# Fitting a helical minibinder to a site of arginines and tryptophans

The site on this target, a PRC-barrel domain-containing protein from an Acidobacteriota bacterium, posed a problem of mixed chemistry. Two neighboring loop tryptophans lay among several arginines, so a binder had to accommodate large aromatic rings and positive charges side by side. All structures and binding outcomes here came from computation, and none was checked by experiment.

Target sequence: MELLFGIHVREHGYRIGRFAGVEVERGTQRVRSIFVSADGDMGSHAQTRPIEAVPIDHFAGDIVLRAFTTSVDPPTGEPLLLSRATRLVRSGHQIGRLVGVEVSPDSGALTGVFGRQHWWTRRLRLDGAGLDFSIHGEVRAGASKTRAA

Starting binder, a 93-residue minibinder: SEEEREAEFFRRIGEANERAIRRFAQRVVRERISAEDFDDAVREFRREMREVFLRVMRETGVELSDEELADMLNPNDMRHSLKQEVKRERRRQ

The two are predicted to dock like this:
Amino acid sequence: MELLFGIHVREHGYRIGRFAGVEVERGTQRVRSIFVSADGDMGSHAQTRPIEAVPIDHFAGDIVLRAFTTSVDPPTGEPLLLSRATRLVRSGHQIGRLVGVEVSPDSGALTGVFGRQHWWTRRLRLDGAGLDFSIHGEVRAGASKTRAA
Amino acid sequence: SEEEREAEFFRRIGEANERAIRRFAQRVVRERISAEDFDDAVREFRREMREVFLRVMRETGVELSDEELADMLNPNDMRHSLKQEVKRERRRQ
Repeated sequence: MELLFGIHVREHGYRIGRFAGVEVERGTQRVRSIFVSADGDMGSHAQTRPIEAVPIDHFAGDIVLRAFTTSVDPPTGEPLLLSRATRLVRSGHQIGRLVGVEVSPDSGALTGVFGRQHWWTRRLRLDGAGLDFSIHGEVRAGASKTRAA
Repeated sequence: SEEEREAEFFRRIGEANERAIRRFAQRVVRERISAEDFDDAVREFRREMREVFLRVMRETGVELSDEELADMLNPNDMRHSLKQEVKRERRRQ
């Protein structure tokens, strides 16, 4: 399931804002919650919606949140924040900025990330396996691209 | 070669878009386009850029699928970039 920043988010049938970011649990690499804002950017007034309490779905290109009262378990480590501010780095070079994420609808697993250099360039996908999140504000694909066949 | 045609396509698109983004931001600041009217301005910009894409596709012989074209004209990524350039333009005042 592709979640692109800036698409509308609905709750109880109403558009409440635009998809601005995700909170990912480091230990499981599962999307724990999403951020919603008026313009689709992480800034003042971004709101958080737990994904495990409100499963993500699609309707007419919008993200649809189901209303639940269930609490989300506390994180088991420092959470990752992924947004348009996140840089994508491959082999030490910035190859773009994050424009979205790929999430398993069944497990909430972060299965990929999407980026682009400029809005007019081809969107690229990096598989979620083997990504390095150790540097704040970056998603790195390292020397793993140089592995022998 | 196909690789050479694509490189030329993206070079021409990039140059046209950089100029268009700067002109858009200068217009927004100059005309004091409100937040209320900004989305309409972005829709107009997108229509103009679609025509630029189609023209450069014809001139270079590059063919994009409808899905590829829609993705490269994604209004949310475009809106974000235009907002950032408007912010830069306001700082230049």

In the starting model, binder helices 1 and 2 lay against target W119 and W120. Helix 3 met the target's R116 and the stretch from W120 to R123, while helix 4 reached from W119 to R18, D39, D41 and R84. Each mutant was made from the best design so far, called the reference, and every swap was in the binder.

## Helices 3 and 4 at the arginines

The binder was altered by E68F, and its predicted grip on the target loosened. The helix 3 glutamate had formed a salt bridge with target R122, whereas phenylalanine only rested against that residue. An aromatic ring can pair well with arginine, but here it apparently did not repay the lost charge attraction.

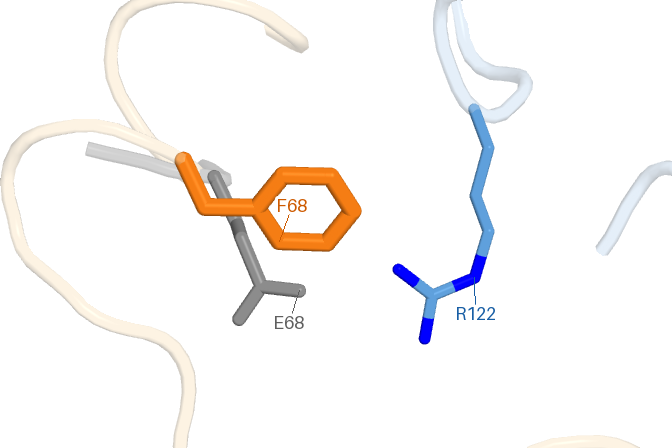
E68F beside target R122, with the old side chain in gray, the new one in orange and target residues in blue. Each close-up shows one of several predicted models, with close polar atoms joined by dashes; only those that persist from model to model count as bonds in the text.

Engineered into the reference, D71I weakened predicted binding. Binder D71, also in helix 3, had formed salt bridges with target R116 and R123. Isoleucine still touched R123 and made a backbone hydrogen bond to R116, but it offered neither a negative charge, which probably explained the decline. Binder M72 also lost contact with target R122.

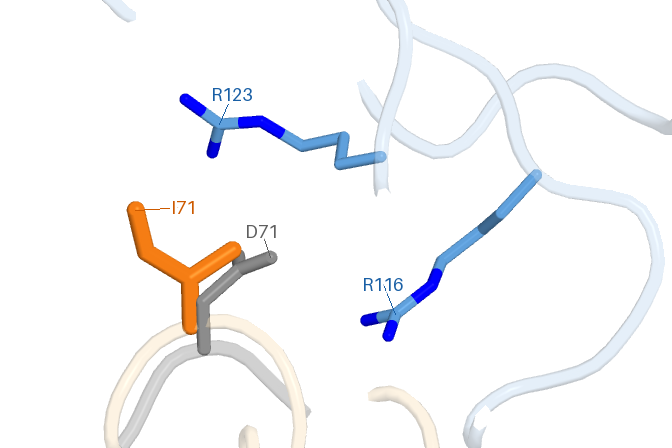
D71I with target R116 and R123.

Against the reference, L73F+R79Y likely lost on modelled binding. In the binder loop before helix 4, phenylalanine pressed on target W119, which L73 had only grazed. Tyrosine removed the positive charge that binder R79 had held near target R18, but found no steady partner. Meanwhile binder I21, F45 and S81 all lost contact with W119. The larger ring may have disturbed the packing around the tryptophan, although neither swap was tested alone.

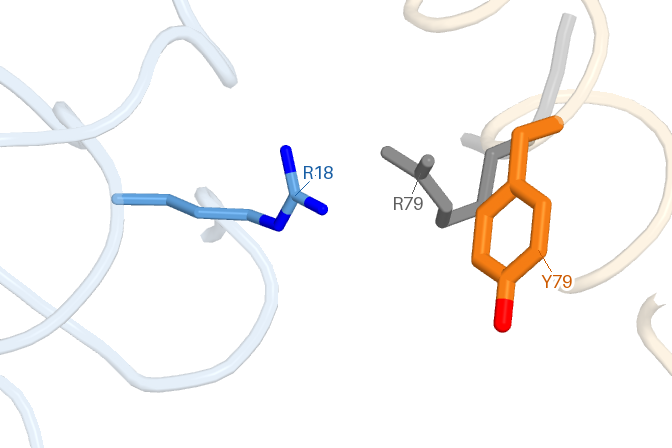
The R79Y swap near target R18.

With G14E+D77I, the computed grip slackened. Glutamate in helix 1 packed against target W120, which glycine had hardly reached. In helix 4, isoleucine touched target V99, R116 and W119 but gave up the salt bridges from D77 to target R84 and R116. Binder S81 also lost contact with W119. The missing charge was a plausible cause, though G14E could have contributed.

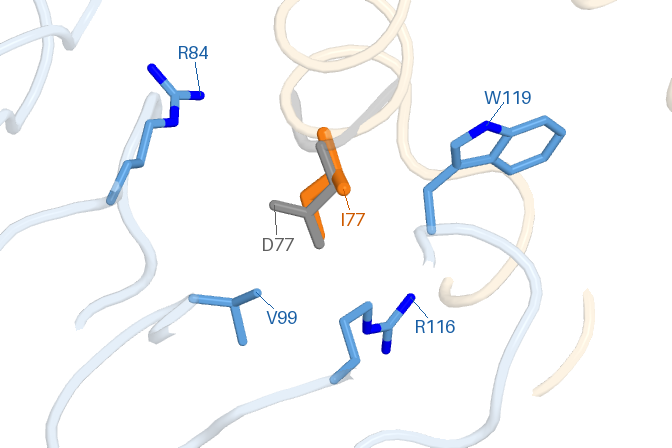
D77I among target R84, V99, R116 and W119.

## Around the tryptophan loop and its charged neighbors

Introducing F10Q+D39E tightened predicted binding, and this mutant became the reference. In helix 1, F10 had leaned on target R122, whereas glutamine only brushed target W120, T121 and R122. Binder position 39, in helix 2, had no steady target contact with either acid. A polar side chain may have suited the charged surroundings of position 10, but the contacts did not explain the gain or show which swap supplied it.

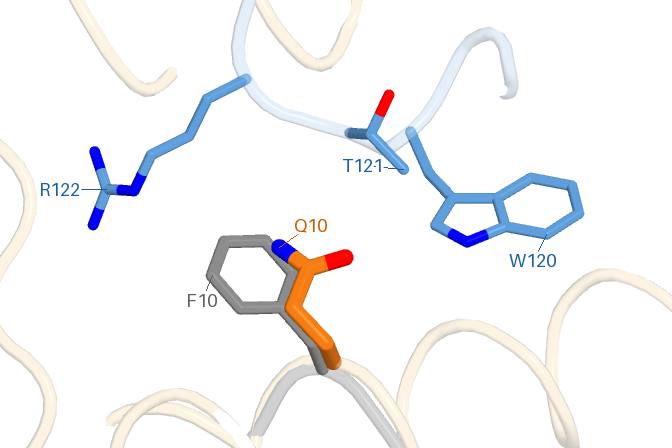
F10Q beside target W120, T121 and R122.

L64M+D77L likely fell behind the new reference in predicted binding. At binder loop position 64, methionine skimmed target R122 just as leucine had. L77 packed against target V99 and R116 without the aspartate's salt bridges. Binder H80 gained a hydrogen bond to target R84, but binder M49 and D71 lost packing against target W119 and R123, respectively. This second hydrophobic replacement of D77 again suggested a need for charge, though it too came paired with another swap.

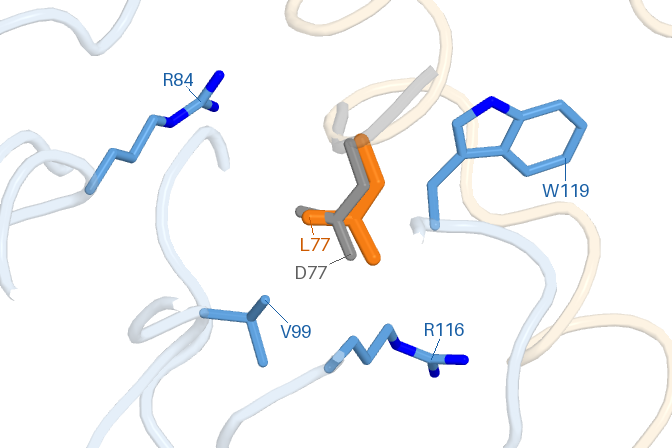
D77L with target R84, V99, R116 and W119.

The binder next received D71E+K83F, and its expected hold weakened. Glutamate kept the salt bridges to target R116 and R123 but lacked the backbone hydrogen bond to R116 that D71 made in this reference. In helix 4, phenylalanine gave up the salt bridge from K83 to target D39 and scarcely touched that residue. Either the longer acid or the missing lysine could have been responsible.

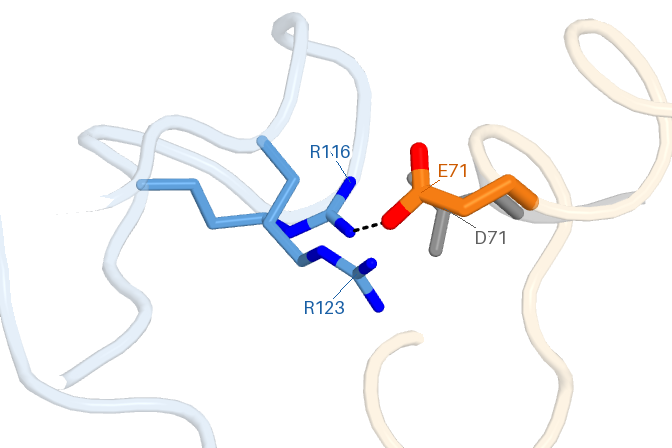
D71E facing target R116 and R123.

Built into the reference, I21Q+F45I roughly preserved predicted binding and was not kept. Binder I21 in helix 1 and F45 in helix 2 had both packed on target W119. Glutamine barely reached the ring, and isoleucine made no steady target contact. Binder D77 also lost its packing on target V99, while binder N17 gained a hydrogen bond to W119 that may have offset these losses.

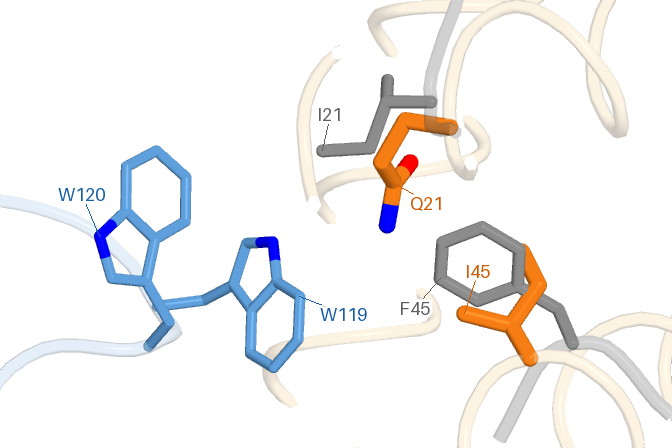
I21Q+F45I near target W119 and W120.

## Helix 3, the adjoining loop and helix 1

Against the reference, A70N likely tied on computed binding and was set aside. Although this helix 3 position adjoined binder D71, neither alanine nor asparagine held a steady contact with the target, so the added amide seemingly had nothing to work on.

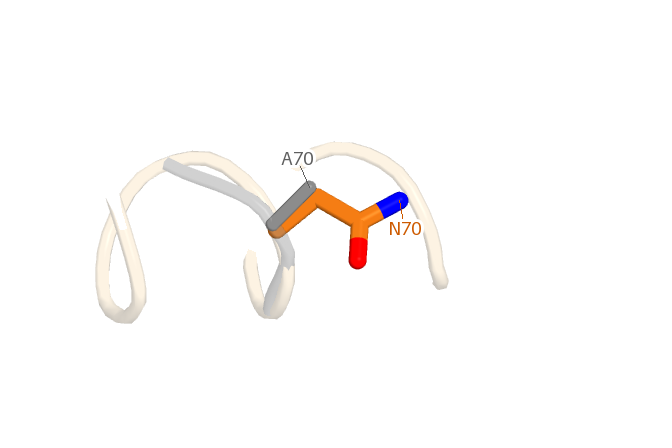
A70N, with no target residue close enough to be drawn.

The binder was changed by D71S+L73A, and its predicted grip loosened sharply. Serine hydrogen-bonded to target R116, through the backbone as well, but the salt bridges to target R116 and R123 disappeared. Alanine lost the light touch of L73 on target W119. As with D71I, a neutral residue seemed a poor substitute for aspartate, although L73A may have deepened the drop.

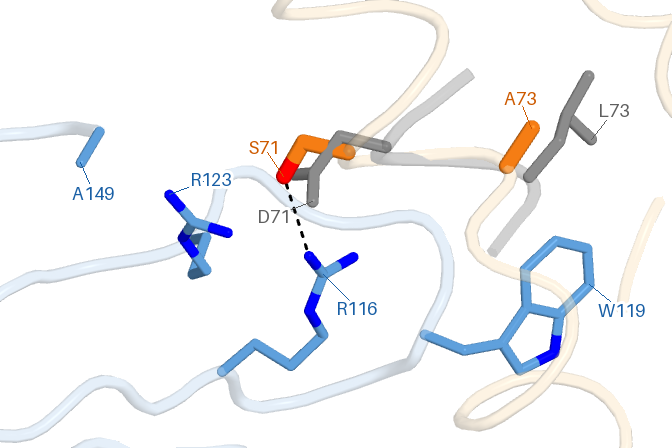
D71S+L73A with target R116, W119 and R123.

Placed in the reference, G14L+N74Q reduced modelled binding. Leucine added packing on target W120. In the binder loop, N74 had grazed target L4, whereas glutamine grazed target R116, and nearby binder N76 lost its hydrogen bond to target R18. That lost bond may have mattered. Both mutants that enlarged G14 gained contact with W120 yet fared worse, though a second swap clouded each result.

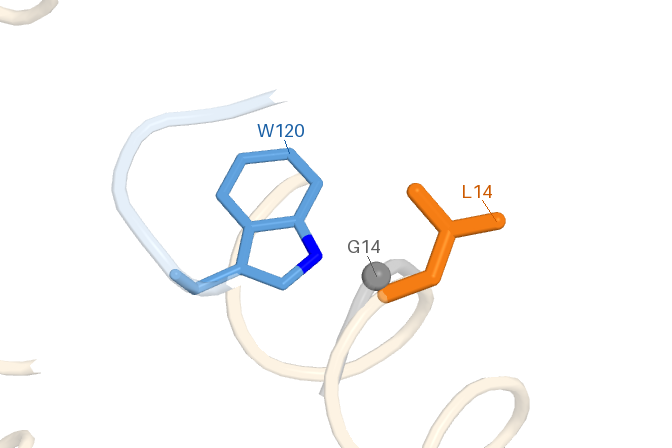
G14L against target W120.

## Along helix 4

S81A likely won on predicted binding and became the reference, carrying F10Q+D39E with it. Serine and alanine both packed against target W119, so no new contact accounted for the gain. Alanine favors helices more than serine does and presents no hydroxyl to be buried against a ring, and either property could have helped.

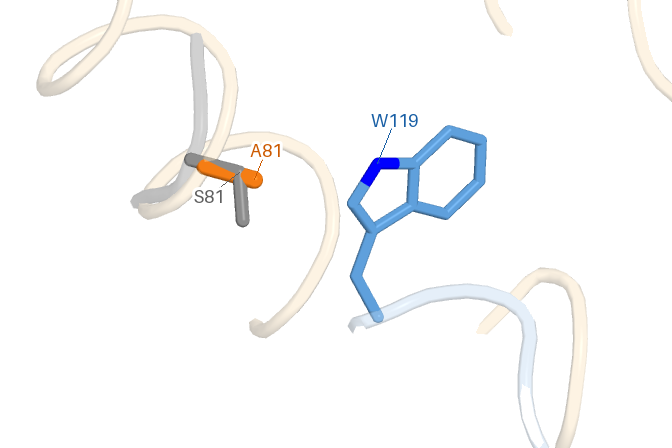
S81A against target W119.

After R92K, the computed grip stayed about as it was, and the reference was unchanged. Near the end of helix 4, neither side chain engaged the target steadily, and the swap conserved the positive charge.

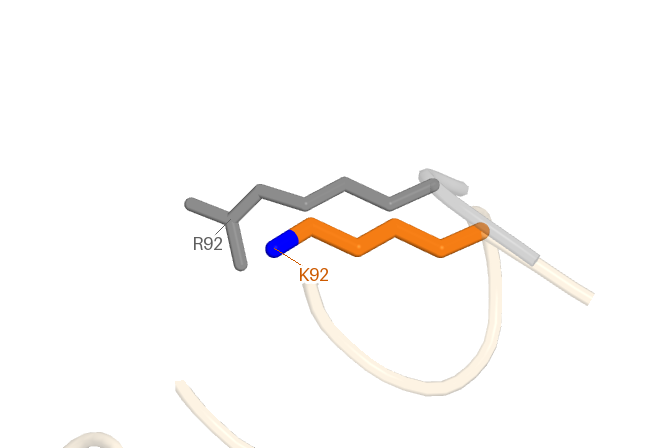
R92K, with no target residue near enough to be shown.

Engineered into the reference, R91A also left predicted binding about level and was not retained. This swap removed a charge outright, but neither residue had a steady target partner, suggesting that the tip of the helix contributed little to recognition.

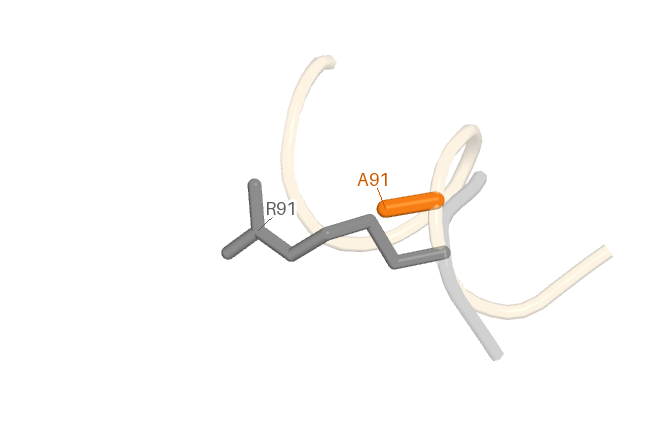
R91A, with no target residue within drawing range.

## The R122 edge and the body of the binder

Against the reference, M72A likely lost on modelled binding by a wide margin. The helix 3 methionine had packed against target T121 and R122, whereas alanine merely brushed target W119 and W120. This lone swap suggested that a long, flexible, nonpolar side chain filled a space along the target loop that a methyl group could not.

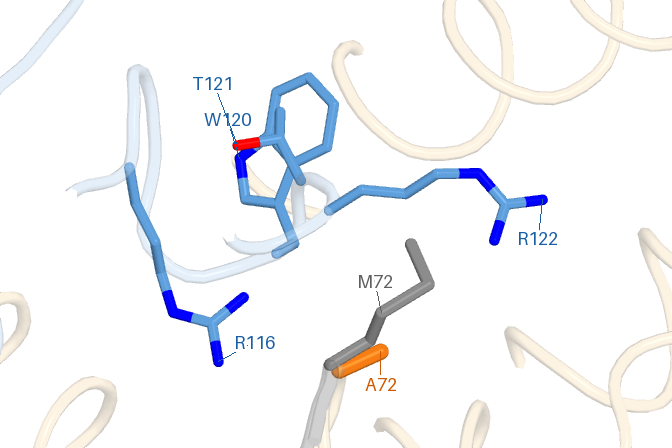
M72A beside target W120, T121 and R122.

The binder was altered by E6R, and its predicted grip stayed much the same, so the swap was dropped. In helix 1, a salt bridge to target R122 gave way to neighboring positive charges. Elsewhere, binder D71 gained a hydrogen bond to the backbone of target R123, while binder M72 and D77 gained packing on target W120 and R116, respectively. These shifts may have compensated, or the original salt bridge may have been worth little.

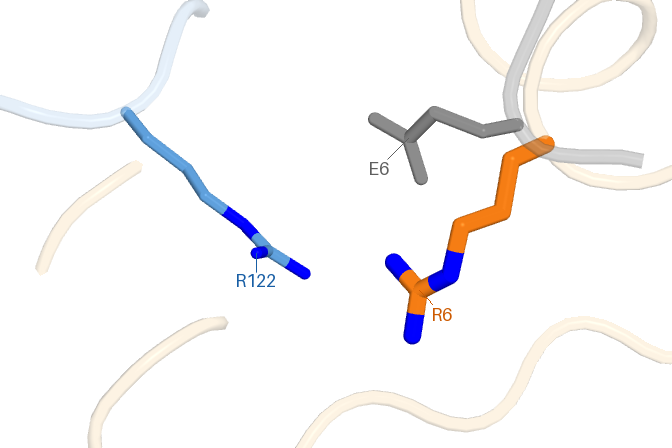
E6R near target R122.

Introducing A41V strengthened predicted binding, and the swap was kept. Neither residue at this helix 2 position touched the target steadily. However, binder Q10 gained a hydrogen bond to target W120, binder N17 gained one to target W119, and binder F53 gained packing on W119. Valine may have acted indirectly, adjusting how the helices sat around the tryptophans.

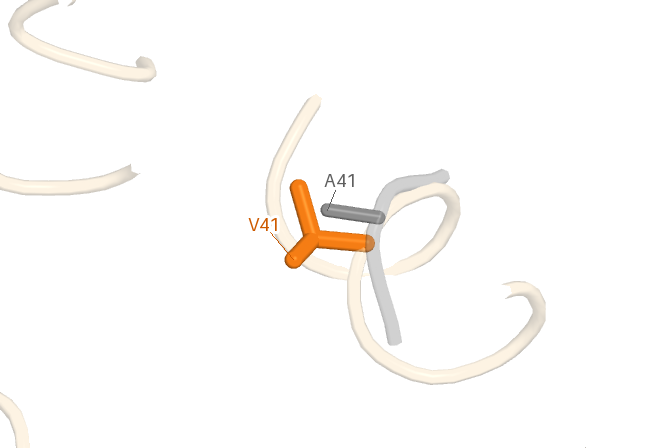
A41V, with no target residue close enough to appear.

## The whole interface

The best design overall carried F10Q+D39E+A41V+S81A. It was predicted to bind far better than the starting design, with a confidently modelled interface in which binder E39 now formed a salt bridge with target R18.

Final binder: SEEEREAEFQRRIGEANERAIRRFAQRVVRERISAEDFEDVVREFRREMREVFLRVMRETGVELSDEELADMLNPNDMRHALKQEVKRERRRQ

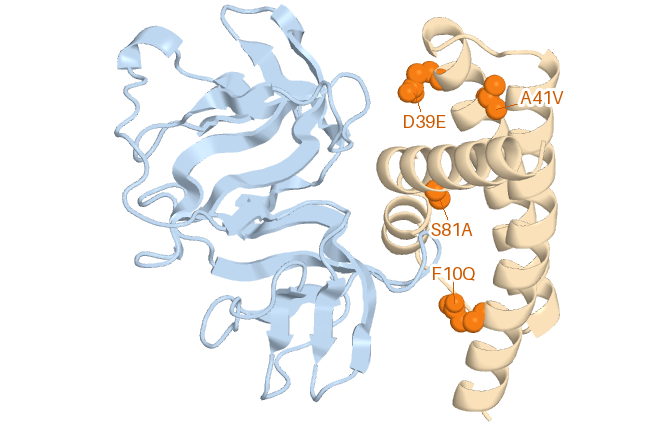
The final complex, with the target in pale blue, the binder in pale orange and side chains that differ from the start as orange spheres.

The predictions favored a binder that met the target's arginines with acids and surrounded its tryptophans with close packing. Binder D71 paired with target R116 and R123, and binder D77 with target R84 and R116. Every mutant replacing either aspartate did worse, although only D71I isolated the effect. Binder position 72 was better served by the long methionine than by alanine, and position 81 by alanine than by serine.

Around target W119 and W120, the favored design combined hydrophobic binder residues I13, M49, F53 and M78 with hydrogen-bonding amides at Q10 and N17, perhaps supported from behind by V41. Binder N76, H80 and K83 supplied polar contacts to target R18, D41 and D39, respectively. Binder positions 6, 70, 91 and 92 tolerated the swaps tried.

The models argued against shortening M72, against trading the salt bridges of binder E68, D71 or D77 for hydrophobic contact, and against assuming that more bulk beside a tryptophan would improve the fit.